An arginine on a helix, with a tryptophan right beside it, marks the middle of this binding site on a bacterial HTH hxlR-type domain-containing protein. The binder is an antibody Fv.

Target sequence: MSTRSAKAGPNPYKDGINAAIDLFHRRWTMRILWELRSGPVNFRALQTACAEVSSSVLNVRLAELREARLVEHASGEGYSLTRWGQELLAAMEPLVLWAGRWQKSQRKP

Starting design: VH: QVQLQQWGAGLLKPSETLSLTCAVYGGSLRGYGWSWIRQPPGKGLEWIGEILNLLITNYNPSLKSRVTMSVDTSKNQFSLKVSSVTAADTAVYFCARYDLRILALDVWGKGTTVTVSS VL: QSVLTQPPSASGTPGQRVSISCSGSSSDFAYSYVWWYQQLPGTAPKLLIFLNDQRPSGVPDRFSGSKSGTSASLAISGLRSEDEADYYCAAAMSRLNVIVFGTGTKVTVL

The predicted pose of the binder on its target:
Amino acid sequence: MSTRSAKAGPNPYKDGINAAIDLFHRRWTMRILWELRSGPVNFRALQTACAEVSSSVLNVRLAELREARLVEHASGEGYSLTRWGQELLAAMEPLVLWAGRWQKSQRKP
Amino acid sequence: QVQLQQWGAGLLKPSETLSLTCAVYGGSLRGYGWSWIRQPPGKGLEWIGEILNLLITNYNPSLKSRVTMSVDTSKNQFSLKVSSVTAADTAVYFCARYDLRILALDVWGKGTTVTVSS
Amino acid sequence: QSVLTQPPSASGTPGQRVSISCSGSSSDFAYSYVWWYQQLPGTAPKLLIFLNDQRPSGVPDRFSGSKSGTSASLAISGLRSEDEADYYCAAAMSRLNVIVFGTGTKVTVL
């Protein structure tokens, strides 16, 4: 009968997407997740992979990702993605590809 | 309506390599997880491993040293190898899809019975 | 290693309600969604419940799920003879990057 979608009702995913956006817009967050895709990486190796980001910035980003349960740390192993972090990378891929194509289409001919 | 068809050798001798293939019809490999699960006769389900979005591979730690999964994107297939089999590897083997939108294994193959002779 | 423990069996008469527990040994399970399978003899598992309490299309509403902390439950109301099967909970365990199936429950209809 009515085909109104989400116009008057709450968006049940609003809090989740807002939390994800709050993480994603921070510098280095997505790069850190990407660099952890193949297994544990220690702090120094991750710092190098992230264009020699300062220790202070990297520590804050890792703390945020650990609080979100997207990254974990194991003594002797380093930092790694949790299952939630791995699923986030998988879910983000279509958006990453779309964004690249969209950005290129916005360039002056 | 995605469908999974699986096949492979059903009778092995100890020390041989188990090799199974799962073909995906009606959908893409990309964007999903692809798992193998086994069930010994009269026993429960045991997850073997997965390839998540053609990017990340995870294996059951108890099997990790003997398991290799691979993908052939040109054929829309994924495969399992288990090396150095023993009678303990006798089971029905299933392939299954993990859907990120529902966070569950939702589509299953019909199973392949593998027997390792003693 | 994470374990999802289920009672080995449960039973009821037609029309009764049967509940099957699924308990995780790890706090990691508290942050995971649970899903449930029905497995008839000689067949592949069939998804009954996902995201703790959601039913796929075609699954009757007499199947319901719940989860609180490290404990989850599947309930079958209005038990029927065709419900006689094995039932498994499952979850993806975030810290170990593994999928774990419960130990399984055989439901018998008396």

Nothing here is measured: structures and outcomes alike are computed predictions. Numbering runs sequentially along each chain rather than by an antibody scheme. Binder residues carry VH or VL, and all others are the target's.

In the starting design, which is the first running best, target R83 forms a salt bridge with VH E50, while W84 lies against VL Y33 and VH L103. VH loops cover Q86, E87, A90 and E93 further along the helix, and VL loops reach R69, E72, L81 and T82.

## Variant 1: VL 33 and 99

VL Y33->P/I99->L is predicted to be harmful. VL Y33 rests against W84, and VL I99 only grazes R83. The variant cannot be placed reliably on the target. Losing the aromatic contact is a plausible cause, but either edit could contribute.

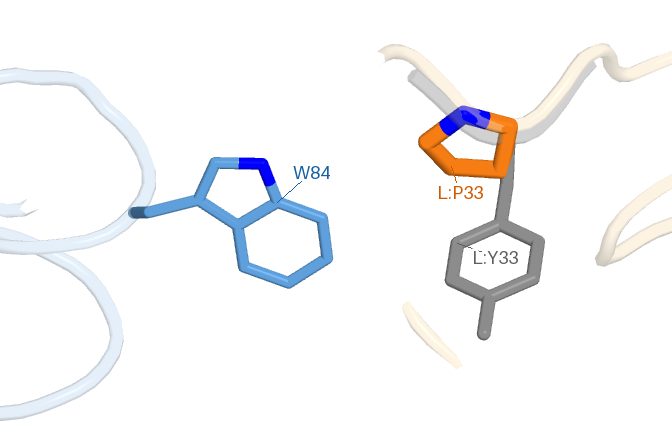
VL Y33->P near W84, overlaid on the earlier pose, with the old side chain gray, the new one orange and target residues blue. The close-ups each come from a single predicted structure, whose polar contacts are dashed; the discussion ignores those that don't recur across predictions.

## Variant 2: VH 55 and 98

With VH L55->R/Y98->Q, computed binding goes down sharply. Beforehand, VH L55 touches W34, and VH Y98 in CDR-H3 both leans on E87 and hydrogen-bonds to it. The new binding geometry is uncertain, so the cost of adding a charge cannot be separated from that of removing the ring.

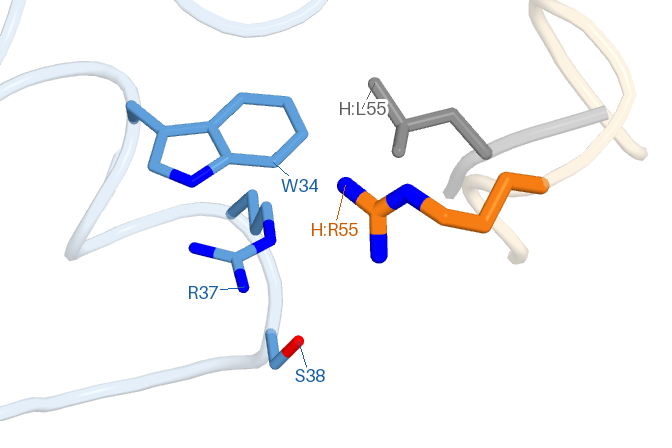
VH L55->R near W34, R37 and S38, overlaid on the earlier pose.

## Variant 3: VH 100

VH L100->K is expected to reduce affinity greatly. The leucine sits against E87 and A90 on the helix face, and the lysine variant has no dependable placement. A charged tip probably suits this snug spot poorly, even with an acidic residue nearby.

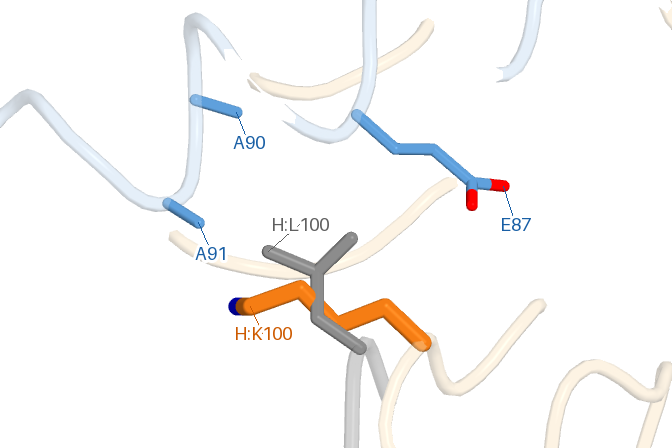
VH L100->K with E87, A90 and A91.

## Variant 4: VH 52 and 103

The pair VH L52->Q/L103->Y is predicted to be very harmful. VH L52 lies across Q86 and E87, and VH L103 meets W84. The model settles on no clear arrangement afterward. Added polarity at the first position or added bulk at the second could be responsible.

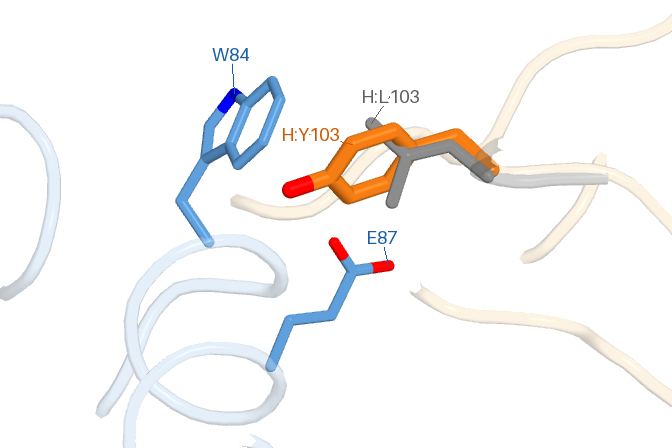
VH L103->Y near W84 and E87, overlaid on the earlier pose.

## Variant 5: VH 50

Computed binding goes down steeply with VH E50->Q alone. Glutamine keeps roughly the shape of glutamate but lacks the charge for a salt bridge to R83. Although the variant's own contacts are unresolved, so small a change suggests that this charge pair anchors the interface.

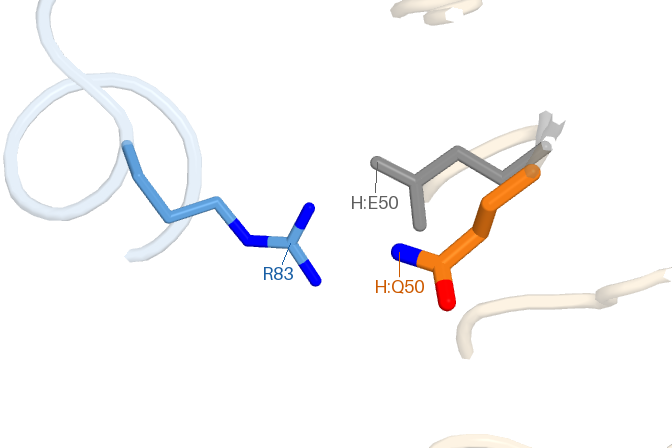
VH E50->Q with R83.

## Variant 6: VL 32 and 97

VL S32->E/N97->L is expected to enhance affinity, and it becomes the running best. VL S32 has no steady contact, whereas the glutamate hydrogen-bonds to W84. VL N97 gives up hydrogen bonds to Q86 and the L81 backbone, and the leucine instead nestles against T82 and R83.

Nearby, VH Y98 gains a hydrogen bond to R83 and VL S94 closes in on R83 and W84, while VL Y31 loses its hydrogen bonds to R69 and W84. A closer fit around R83 and W84 may explain the gain, but neither edit can be credited alone.

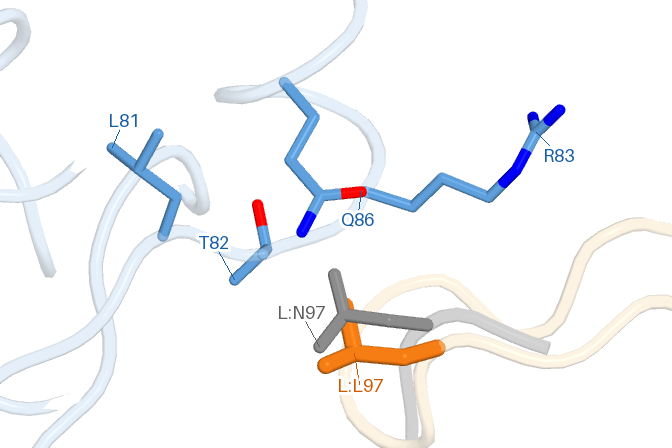
VL N97->L with L81, T82, R83 and Q86.

## Variant 7: VL 99

On its own, VL I99->L is predicted to be harmful. Both side chains lie against R83, but across the interface VH L100 loses contact with A90. The different branching may shift how the Fv sits, since the local contact does not explain the result.

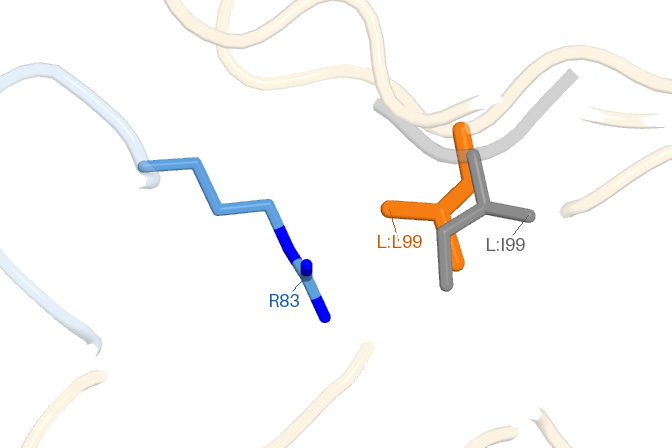
VL I99->L with R83.

## Variant 8: VL 28 and 95

Computed binding goes down with VL D28->Y/R95->Y. Salt bridges from VL D28 to R69 and from VL R95 to E72 both disappear. VL Y28 finds no steady partner, although VL Y95 lies against R69, E72 and T82. VH Y98 also lets go of R83, and VL S94 fits less closely against W84. The new ring contacts apparently cannot make up for these losses.

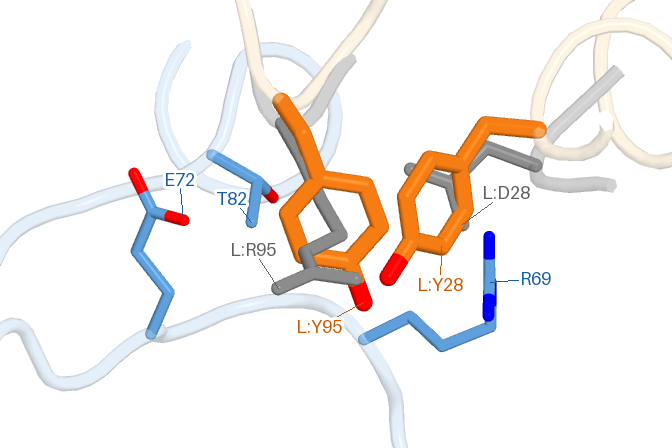
VL D28->Y/R95->Y with R69, E72 and T82.

## Variant 9: VL 97

VL L97->I is predicted to be harmless but no real gain, so the running best keeps leucine. Close contact with T82 and R83 gives way to a light brush against L81, R83 and Q86. This suggests that the exact fit here matters little.

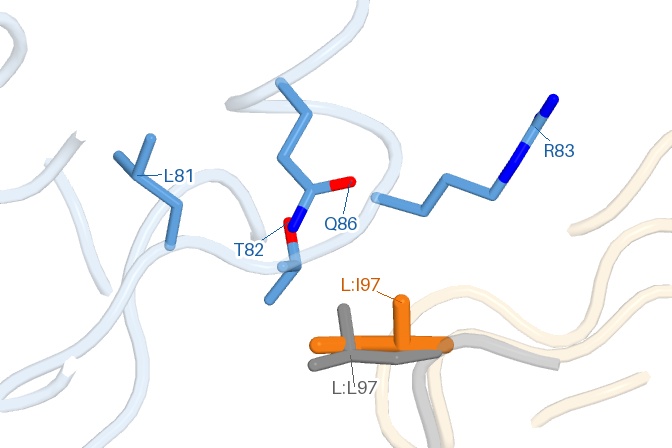
VL L97->I with L81, T82, R83 and Q86.

## Variant 10: VH 58 and VL 95

VH N58->Q/VL R95->Y is expected to reduce affinity severely. The edits lengthen an amide that hydrogen-bonds to Q86 and remove the salt bridge to E72, leaving no trustworthy model of the complex. Both variants containing VL Y95 fare poorly, but neither isolates it.

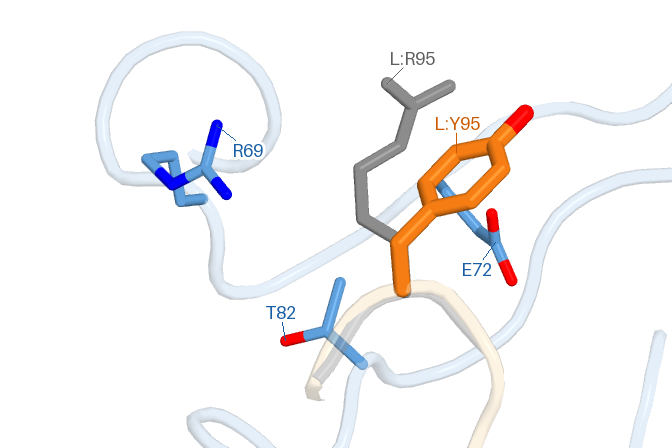
VL R95->Y with R69, E72 and T82.

## Variant 11: VH 55

With VH L55->Q, computed binding goes up, and the edit joins the running best. The leucine, which touches W34 in the starting design, has no steady contact by this stage. Glutamine hydrogen-bonds to E93, so the gain likely comes from replacing an idle nonpolar group with a donor for that carboxylate.

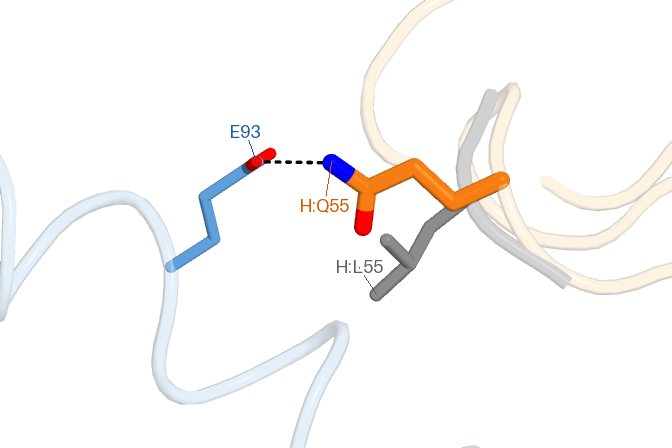
VH L55->Q with E93.

## Variant 12: VL 99

VL I99->E is predicted to be strongly harmful. The isoleucine's contact with R83 becomes a salt bridge, while VH E50 draws closer to R83 and VL R95 to R69. These added contacts do not explain the loss by themselves. Burying another carboxylate at an arginine already paired with VH E50 may cost more than the bridge returns.

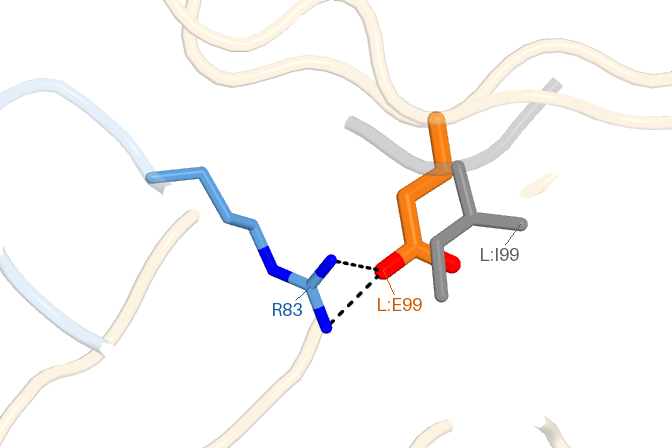
VL I99->E with R83.

## Variant 13: VH 58 and VL 94

Under VH N58->Q/VL S94->Y, computed binding goes far down. In the running best, VH N58 hydrogen-bonds to Q86, and VL S94 tucks against R83 and W84, bonding to their backbone. The variant's position is uncertain. Tyrosine may be too large there, though VH Q58, shared with variant 10, is also a suspect.

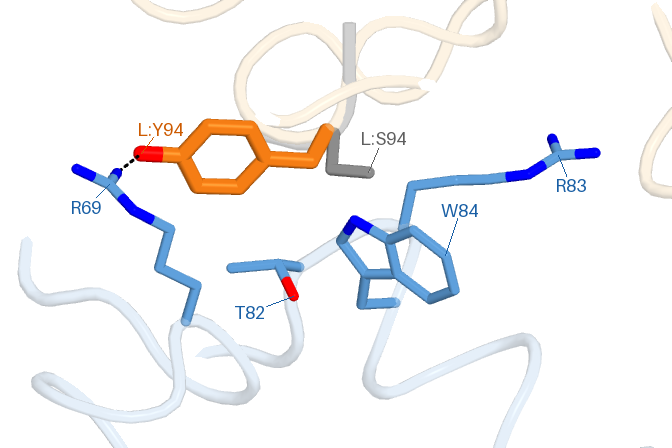
VL S94->Y with R69, T82, R83 and W84.

## Variant 14: VL 32 and 33

VL E32->F/Y33->I is expected to reduce affinity by a wide margin. Both original residues engage W84, the glutamate through a hydrogen bond and the tyrosine through close contact. No reliable complex emerges, which hints that hydrophobic side chains alone do not satisfy this tryptophan.

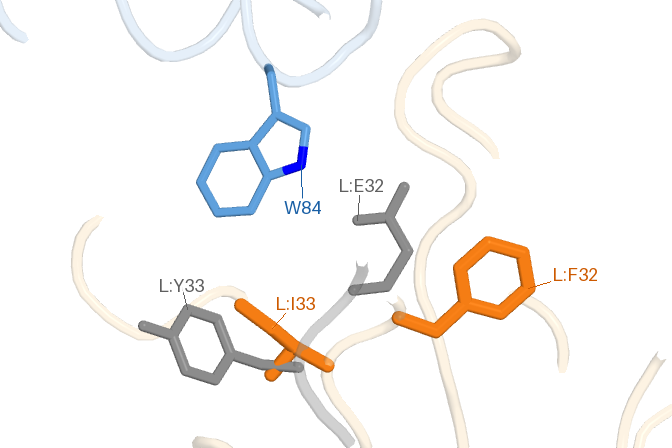
VL E32->F/Y33->I near W84, overlaid on the earlier pose.

## Variant 15: VH 56 and 103

VH I56->H/L103->S is predicted to be helpful, and both edits enter the running best. Histidine keeps the isoleucine's contact with Q86 and adds a hydrogen bond to the R37 backbone. Serine only skims W84 and E87 where leucine pressed on W84, and VL S94 eases away from R83. The new bond may outweigh the looser fit, but the edits are not tested separately.

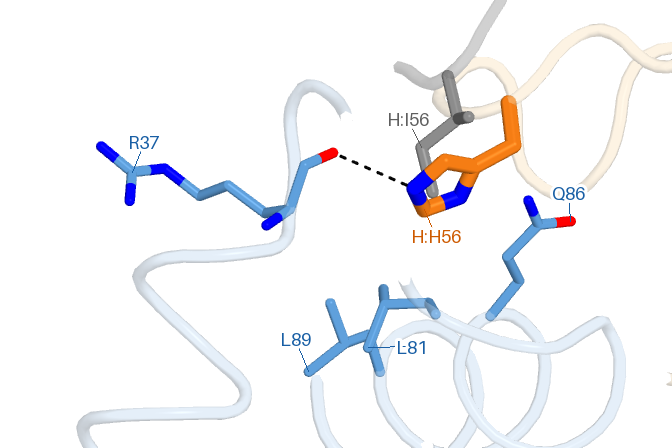
VH I56->H with R37, L81, Q86 and L89.

## Variant 16: VH 98

Computed binding goes down heavily with VH Y98->E. The tyrosine touches and hydrogen-bonds to both R83 and E87. Glutamate forms a salt bridge with R83 but puts its negative charge close to E87. VH S103 gains a hydrogen bond to E87, yet VH L52 shifts from Q86 and E87 to R83, and VH L100 loses E87. Repulsion and loss of the ring probably unsettle this patch together.

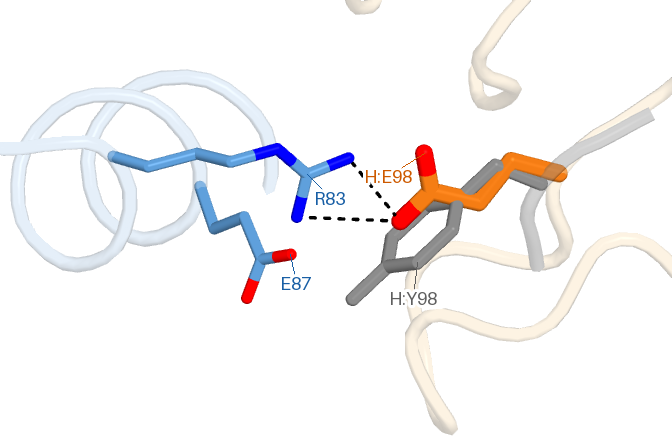
VH Y98->E with R83 and E87.

## The overall best

Variant 15 is the overall best, with predicted binding far above that of the start. It carries VH L55->Q/I56->H/L103->S and VL S32->E/N97->L.

Final design: VH: QVQLQQWGAGLLKPSETLSLTCAVYGGSLRGYGWSWIRQPPGKGLEWIGEILNLQHTNYNPSLKSRVTMSVDTSKNQFSLKVSSVTAADTAVYFCARYDLRISALDVWGKGTTVTVSS VL: QSVLTQPPSASGTPGQRVSISCSGSSSDFAYEYVWWYQQLPGTAPKLLIFLNDQRPSGVPDRFSGSKSGTSASLAISGLRSEDEADYYCAAAMSRLLVIVFGTGTKVTVL

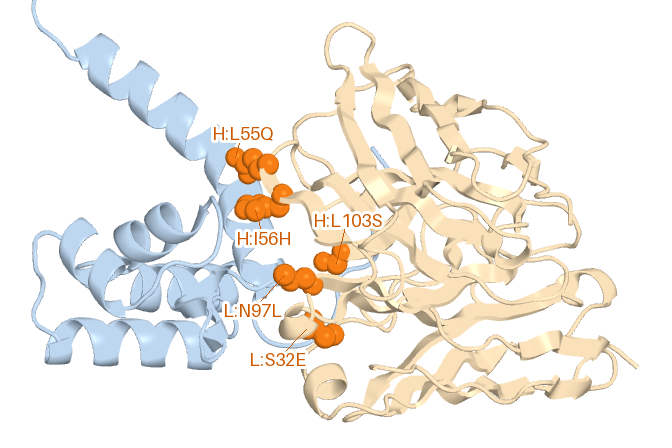
The whole final complex, with the target pale blue, the binder pale orange and side chains that differ from the start as orange spheres.

## What the target wants

The predictions favor a binder built around R83, with glutamate at VH 50 as its charged partner and nonpolar side chains alongside: isoleucine at VL 99, and leucine or isoleucine at VL 97. Along the helix, they favor a neutral tyrosine at VH 98 spanning R83 and E87, and leucine at VH 100 against E87 and A90.

Paired edits give less direct support for VL E32, VL Y33 and the small VL S94 around W84, and for VH L52, VH H56 and VH N58 at Q86. The same holds for the complementary charges of VL D28 facing R69 and VL R95 facing E72. Glutamine is favored at VH 55, although its bond to E93 does not appear in the final model.

The changes to avoid, according to the predictions, are neutralizing VH E50, putting lysine at VH 100, and adding acids around R83 at VL 99 or VH 98, where computed binding falls sharply despite a new salt bridge.